The surface this binder covers is mostly β-sheet, with an exposed strand edge beside a face of aromatic and other nonpolar side chains. It belongs to a Brassica hexosyltransferase, and the sequence shown may be just one domain of that protein.

Target sequence: MVVFNIETKMWEHVMTEPEMNYALTTSNACAVMADKIYTKASYGSHVYEPKESKWQTEYMLNSKYWGNSCVVDDVLYYHDRVTNTLSAYDPIHKCWGVVEGLKKFLAETRCSKWSYTVSYGRNVVLLFCRICEIWCAKISLERRQGGVIRVRLNGVTMF

Starting minibinder, 65 residues: MEIARFKRTGPLDGEPRKDGTYHVKLEQLDGKPNPDNFKFSADVKSEEELLKKAAAAIAAYLDKQ

A model of the two together, with the target as the first chain:
């Protein structure tokens, strides 16, 4: 549905209830970042801004299947099992990067059939189901100069 | 980064209970014995459900270490 916004003096696409229901019911992933709702459906990734009642396609998210993901500090983290990386999506700059510092750990877990990614406070928690074991990493993150995200090297000295 | 491994006991295959669930336990595999070692149990239908139910408990335990 297209409506005229009196404040902006622009015609806007407003998601109708059927369009919203279809996007939500066909979605296989959902994330909230920077006060917007991001969804992944069979035909693409979309973003909905509740304050404006608008939605659009989020094309850069389409480059990955981000169903195993979580959000920390407005960054979406996705465990990409094809490349075996923890990828990070910055919705402000609309770009994907790879979290540095996890290569050795992820190599040790690549045989796992299932993984789960969840946020816990300001940490990303990765869990892997293995034969008779669960492996877990609680990952603290830092943004380096140039926008690169990496595993925080803990400042606490080991004795 | 904090890494931990947990031993899983209880089946996630074969015959489930009458309600379709398996009773599964997790115990910390690494670390020194103490009274505060992690223990967790849940009734789950799958490995995915186990990971979802255990995630918050594991994360909270690691945060205390």
């Amino acid at each position: 549905m297209v409506v005229f916004n009196i404040e902006t003096k622009m015609w806007e696409h407003v998601m109708t209830e059927p369009e919203m229901n279809y996007a939500l019911t066909t979605s296989n992933a959902c994330a909230v970042m920077a006060d917007k709702i991001y969804t992944k459906a069979s035909y693409g990734s979309h973003v909905y801004e509740p304050k404006e009642s608008k939605w659009q396609t989020e094309y850069m998210l389409n480059s990955k299947y981000w169903g195993n993901s979580c959000v920390v500090d407005d960054v979406l983290y996705y465990h990409d099992r094809v490349t075996n990386t923890l990828s990070a999506y910055d919705p402000i700059h609309k770009c994907w990067g790879v979290v540095e510092g996890l290569k050795k750990f992820l190599a040790e877990t690549r045989c796992s059939k299932w993984s789960y990614t969840v946020s816990y406070g300001r940490n990303v928690v990765l869990l892997f189901c293995r034969i008779c074991e669960i492996w877990c990493a609680k990952i603290s993150l830092e943004r380096r100069q140039g926008g690169v995200i990496r595993v925080r090297l803990n400042g606490v000295t080991m004795f | 980064m904090e890494i931990a491994r947990f031993k899983r006991t209880g089946p996630l295959d074969g015959e489930p209970r009458k309600d379709g669930t398996y009773h599964v336990k997790l115990e910390q595999l690494d670390g020194k014995p103490n009274p505060d070692n992690f223990k967790f149990s849940a009734d789950v239908k799958s490995e995915e459900e186990l990971l979802k139910k255990a995630a918050a408990a594991i994360a909270a335990y690691l945060d205390k270490q």

In the starting model, the binder's first strand pairs with the target backbone from C132 to K138, while its helix lies across target W114, Y116 and Y120. Nothing here is measured: the structures are predictions, and each outcome comes from comparing how the modelled interfaces score. Each round edits the parent sequence, meaning the best design so far.

## Round 1: K39S

Q: What happens when K39S shortens a lysine in a binder loop?

A: Computed binding stays level, so the parent sequence stands. Neither lysine nor serine keeps any contact with the target here, which probably explains the indifference.

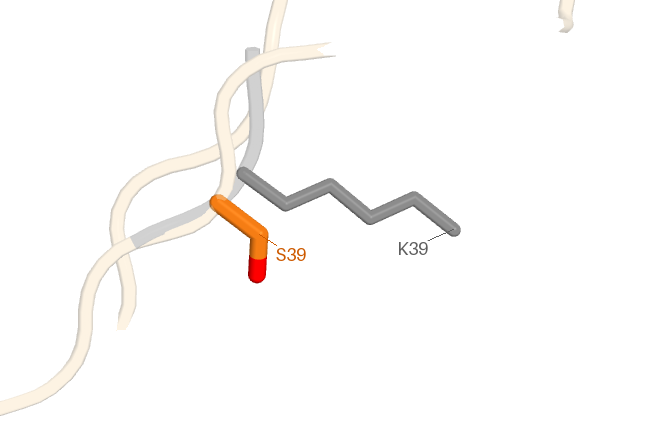
K39S is shown with the old side chain gray and the new one orange; target residues, blue in close-ups, are too distant to appear. Throughout, dashed lines are the polar contacts of just the one model drawn; the text counts only contacts that most of the models share.

## Round 2: K52S

Q: How does the same substitution fare in the binder's helix, as K52S?

A: It scores about even with the parent sequence and is not kept. Serine rests against target Y116 as lysine does, suggesting that this contact needs neither length nor positive charge.

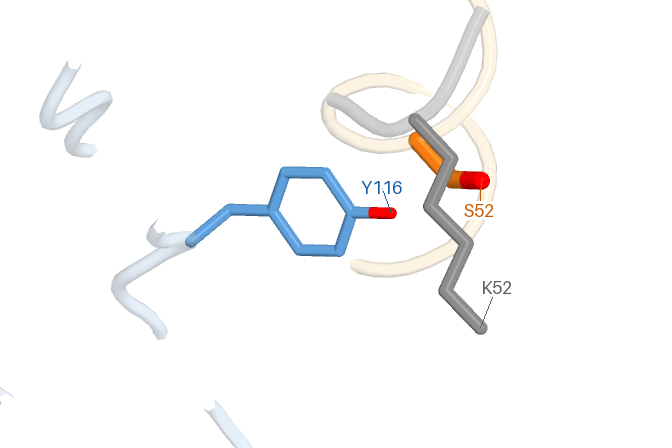
K52S is shown beside target Y116.

## Round 3: M1D

Q: What does M1D do at the binder's N-terminus?

A: Computed binding goes down sharply, and the edit is dropped. Methionine nestles among target L102, F105, A137 and I139, whereas the aspartate variant cannot be placed reliably on the target. A likely reason is that this nonpolar cluster offers a charged group nothing in exchange for the water it must shed.

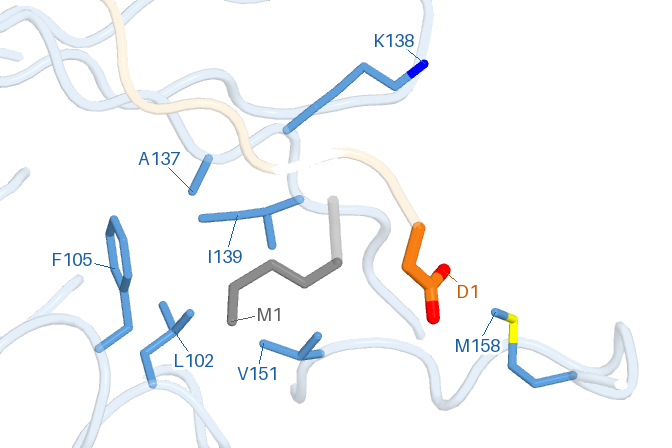
M1D, laid onto the earlier design's pose, is shown with target residues including L102, F105, A137 and I139.

## Round 4: E48M

Q: What follows when E48M replaces a glutamate on the binder's helix?

A: The variant outperforms the parent sequence in silico and takes its place. Glutamate only grazes target W114, but methionine settles against it. A flexible, sulfur-containing side chain suits the broad indole ring, which plausibly accounts for the gain.

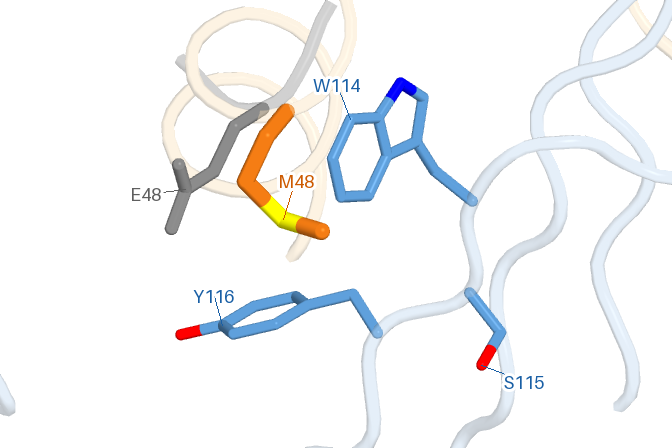
E48M is shown with target W114, S115 and Y116.

## Round 5: R8L/K52R

Q: How does R8L/K52R fare, with one edit in the binder's first strand and one in its helix?

A: The pair scores below the parent sequence and is discarded. Binder position 8 keeps its backbone hydrogen bond and packing with target C132, and position 52 still meets target Y116. Elsewhere, binder L50 loses target I134 and binder L51 loses target S115. The helix may sit less snugly, but neither edit can be blamed individually.

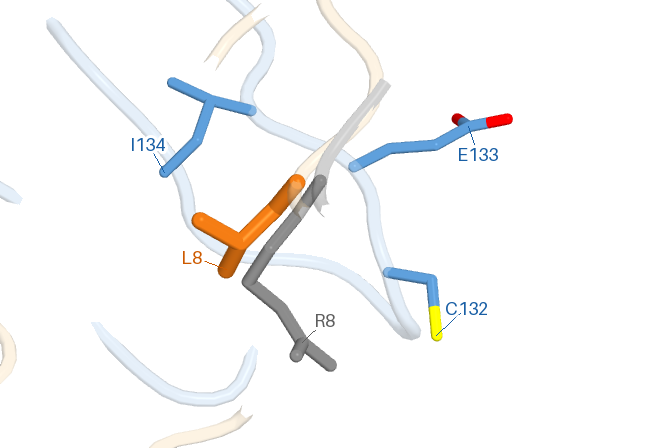
R8L is shown with target C132, E133 and I134.

## Round 6: E2L

Q: What is the effect of E2L, at the start of the binder's first strand?

A: It is predicted to be severely damaging and is rejected. Binder E2 lies against target K138, forming both a backbone hydrogen bond and a salt bridge with it. With leucine, no dependable arrangement of the complex emerges. Losing the charge pair probably contributes, though the contacts do not explain so large a fall.

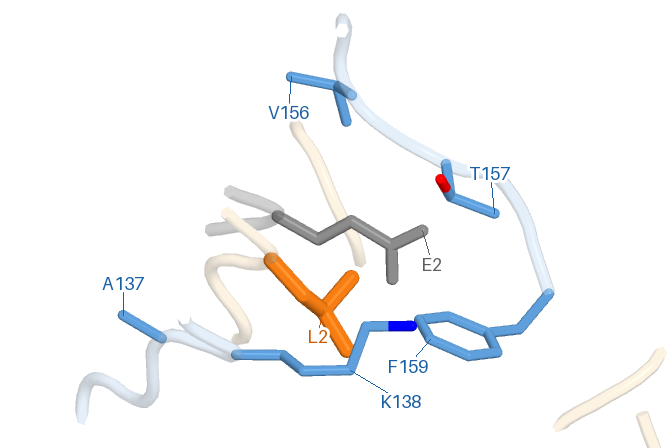
E2L is shown with target A137, K138, V156, T157 and F159.

## Round 7: A60E

Q: What comes of adding a charge to the binder's helix with A60E?

A: The edit is predicted to be tolerated, with no gain, and the parent sequence stays. Both residues only brush target Y120, so the glutamate can presumably remain in water.

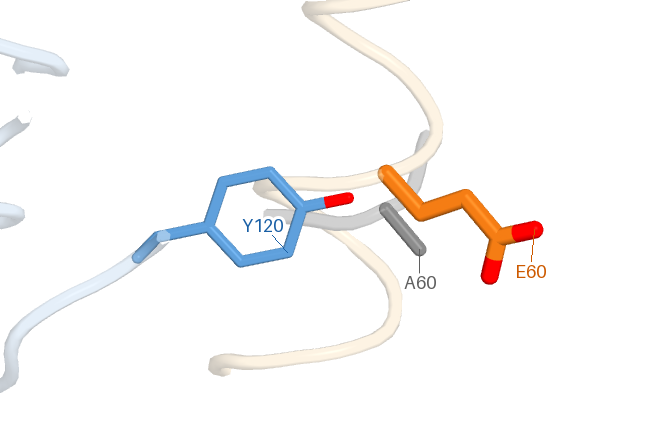
A60E is shown near target Y120.

## Round 8: E2F/A59I

Q: What happens when E2F/A59I puts bulky nonpolar residues in the binder's first strand and helix?

A: Computed binding hardly moves, and the pair is not adopted. Binder F2 loses the salt bridge to target K138, but keeps the backbone bond and packing there and adds target T157 and F159. Binder I59 reaches target V118 as well as Y120.

Nearby, binder L62 shifts from target K138 to Y120, which also gains a hydrogen bond with binder D63. Binder M1 loses target A137, and binder E47 loses its hydrogen bond to target W114. These gains and losses may cancel.

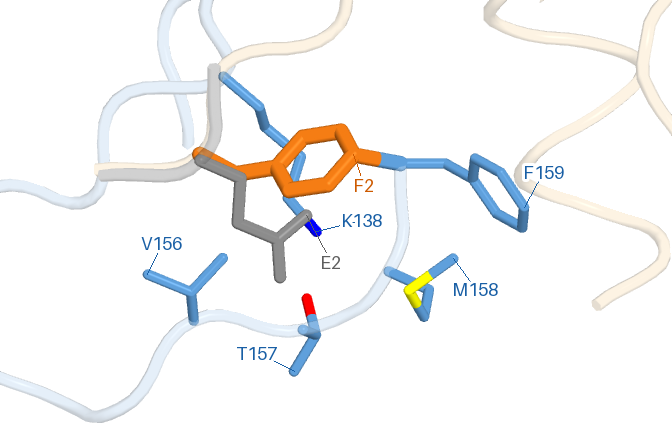
E2F is shown with target K138 and V156 through F159.

## Round 9: A59I

Q: How does the helix edit A59I do alone?

A: It scores above the parent sequence and is carried forward alongside E48M. Alanine meets only target Y120, while the branched isoleucine spans V118 and Y120, probably filling that nonpolar patch more fully. Binder L62 and D63 trade contacts with target K138 for contacts with Y120, and binder A4 gains target F159. By comparison, E2F appears to cancel this benefit in round 8.

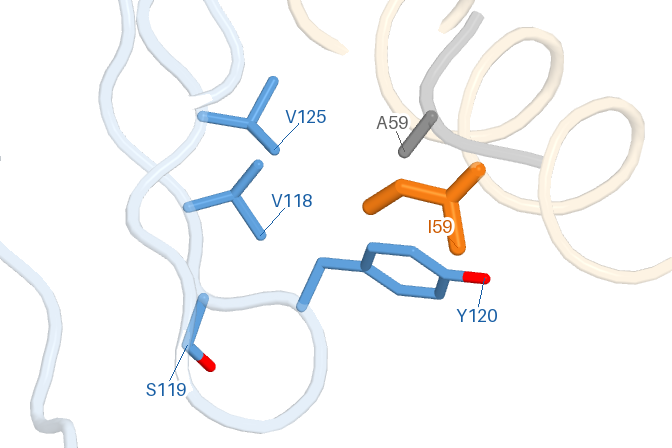
A59I is shown with target V118, S119, Y120 and V125.

## Round 10: D30N/A54E

Q: What results from D30N/A54E, in the binder's second strand and helix?

A: The variant underperforms in silico by a wide margin and is set aside. In the parent sequence, binder D30 skims target M158 and binder A54 skims target L127; the variant has no trustworthy placement. A longer, charged side chain may fit poorly beside nonpolar L127, but this round cannot separate the edits.

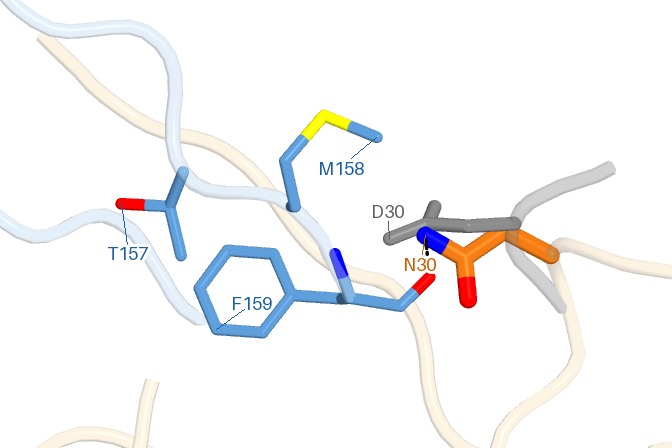
D30N is shown with target T157, M158 and F159.

## Round 11: T21S

Q: What does removing a methyl group from a binder loop with T21S do?

A: The variant scores on a par with the parent sequence, which is retained. Neither threonine nor serine engages the target consistently, so the methyl group seems unimportant to the interface.

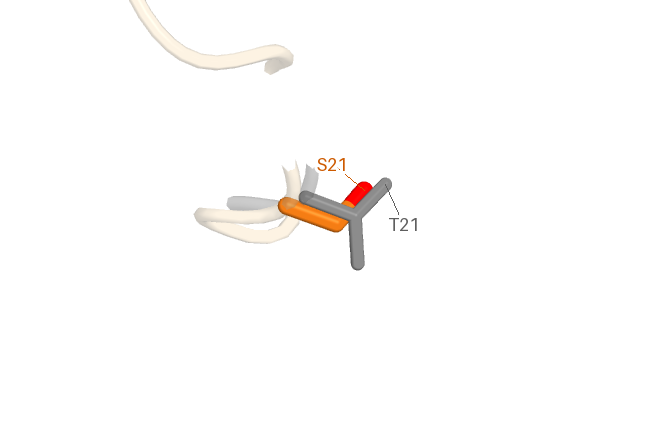
T21S is shown with no target residue near enough to draw.

## Round 12: D30E

Q: How does D30E, a longer acid in the binder's second strand, compare?

A: Computed binding is essentially unchanged, and aspartate stays. Glutamate reaches toward target F159 as well as M158, but both contacts are glancing. This tolerance casts some suspicion on A54E in round 10, although D30E preserves a charge that D30N removes.

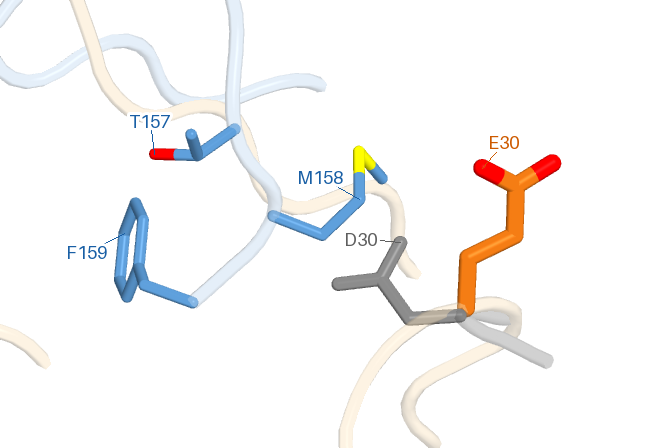
D30E is shown with target T157, M158 and F159.

## Round 13: I3L/K32L

Q: What happens when I3L/K32L places leucines in the binder's first strand and a loop?

A: The pair is predicted to be advantageous, and both edits enter the parent sequence. Binder I3 contacts target F105, whereas L3 also meets W135, A137 and V156 and forms a backbone hydrogen bond with T157. Binder K32 has no lasting partner, but L32 leans on target F159.

Binder G31 also gains a backbone bond to target F159, and binder M1 gains target V156 and T157 while losing A137. Binder D63 loses its backbone hydrogen bond with target Y120. A fuller grip on the target's C-terminal tail probably explains the gain, though neither leucine can be credited alone.

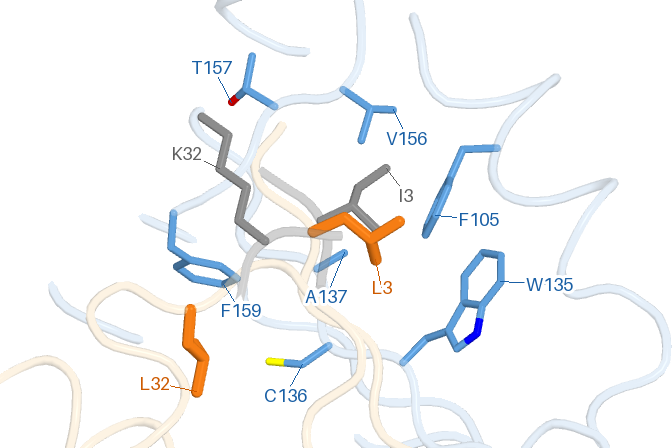
I3L/K32L is shown with target residues including F105, W135, A137, V156, T157 and F159.

## Round 14: L51N

Q: What does L51N, a polar replacement of similar size, do in the binder's helix?

A: Computed binding goes down, so leucine remains. Binder L51 sits among target W114, S115, Y116, L127, C129 and I134, of which asparagine keeps only Y116. Binder M48 also loses target W114, and binder I59 loses target V118. The leucine appears to anchor the helix in a largely nonpolar hollow that suits an amide poorly.

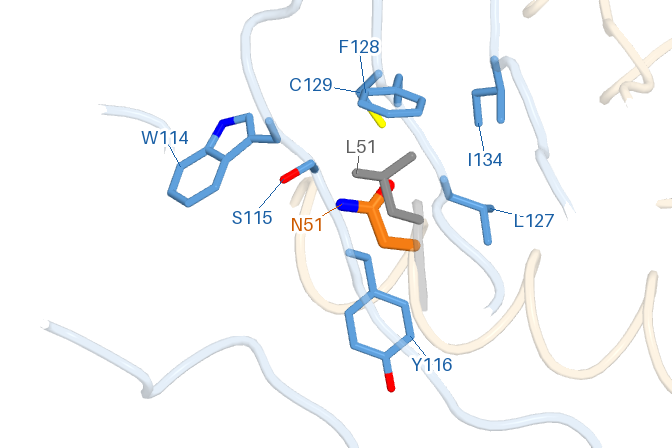
L51N is shown with target residues including W114, Y116, L127, C129 and I134.

## Round 15: E47P

Q: How does the binder respond to E47P, near the start of its helix?

A: Proline is predicted to be tolerated, but brings no advantage and is not kept. It retains glutamate's contact with target W114 and gives up C129. A helix's first turn often accommodates proline, which may be why it costs so little.

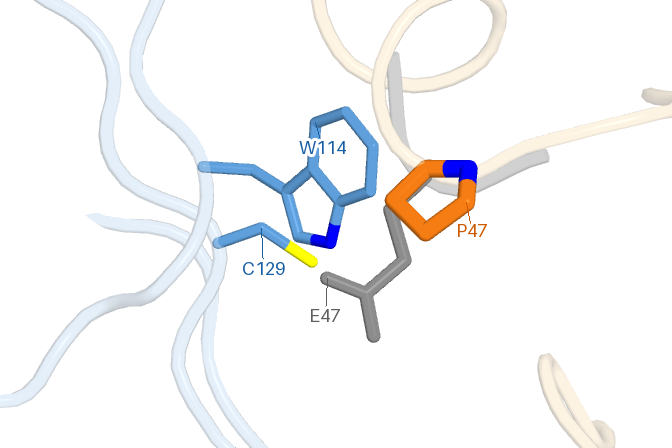
E47P is shown with target W114 and C129.

## Round 16: E2F/M48E

Q: What follows when E2F/M48E removes a glutamate from the binder's first strand and restores one to its helix?

A: This combination underperforms the parent sequence in silico and is dropped. Binder F2 keeps the backbone bond and packing with target K138, but loses the salt bridge and the contacts with target M158 and F159. Binder E48 still meets target W114 and gains a hydrogen bond to target N68, but lacks methionine's contact with Y116.

Binder M1, L3 and A4 also give up contacts with the target's tail, although L3 picks up target F159. Earlier rounds suggest that both edits cost something, but their shares are unknown.

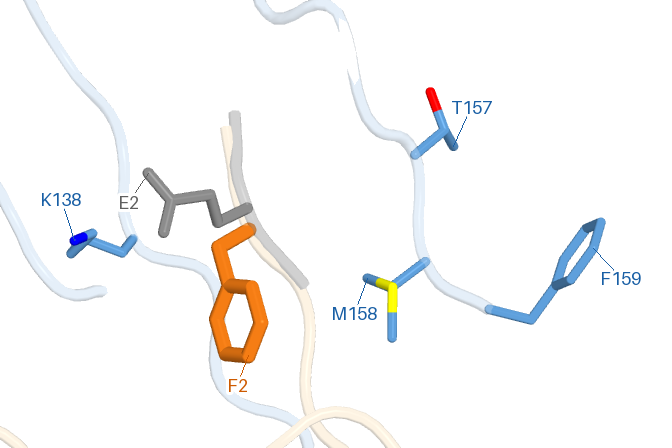
E2F is shown with target K138, T157, M158 and F159.

## Round 17: L62N

Q: What is the effect of L62N, near the end of the binder's helix?

A: It scores about the same as the parent sequence, which is left as it is. Leucine touches target Y120 and F159; asparagine loses F159 but stays against Y120 and hydrogen-bonds to it. Binder I59 loses target V118, while binder R8 gains a hydrogen bond to the backbone of target R130. The new polar contacts may offset the lost packing.

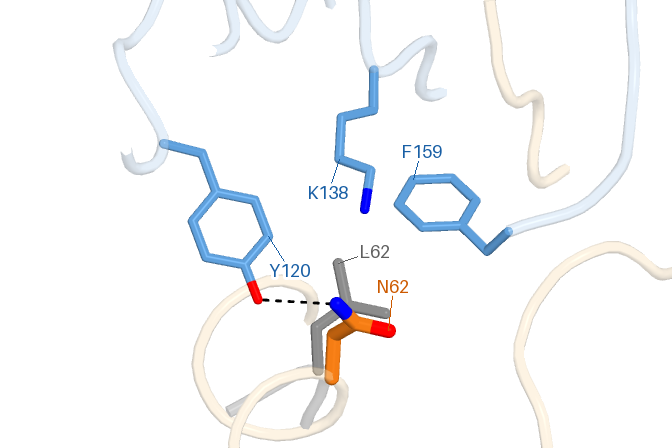
L62N is shown with target Y120, K138 and F159.

## What the predictions favor

The best design overall comes from round 13 and carries I3L/K32L/E48M/A59I. It scores far above the starting design, and its interface is predicted with confidence.

Final sequence: MELARFKRTGPLDGEPRKDGTYHVKLEQLDGLPNPDNFKFSADVKSEMELLKKAAAAIIAYLDKQ

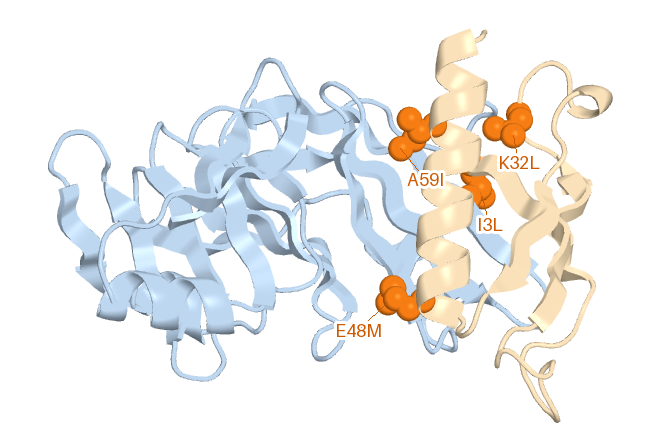
The whole final complex is shown with the target pale blue, the binder pale orange and the side chains that differ from the start as orange spheres.

The predictions favor a binder strand whose positions 2, 4, 6 and 8 pair with the backbone of target K138, C136, I134 and C132. Along it, they prefer nonpolar methionine at binder position 1, against target F105 and I139, and glutamate at position 2, opposite target K138. Leucines at binder positions 3 and 32, tested only together, extend the interface along the target's tail.

On the binder's helix, the modelled interface favors substantial nonpolar side chains: methionine at 48 against target W114 and Y116, leucine at 51 in the neighboring hollow, and isoleucine at 59 over target V118 and Y120. Binder positions 21, 30, 39, 47, 52, 60 and 62 each accept the single edit tried there without predicted gain.

The predictions argue against aspartate at binder position 1, leucine or probably phenylalanine at 2, glutamate at 48 and asparagine at 51. They also disfavor the pairs R8L/K52R and, much more strongly, D30N/A54E, although the responsible edit in each remains unresolved.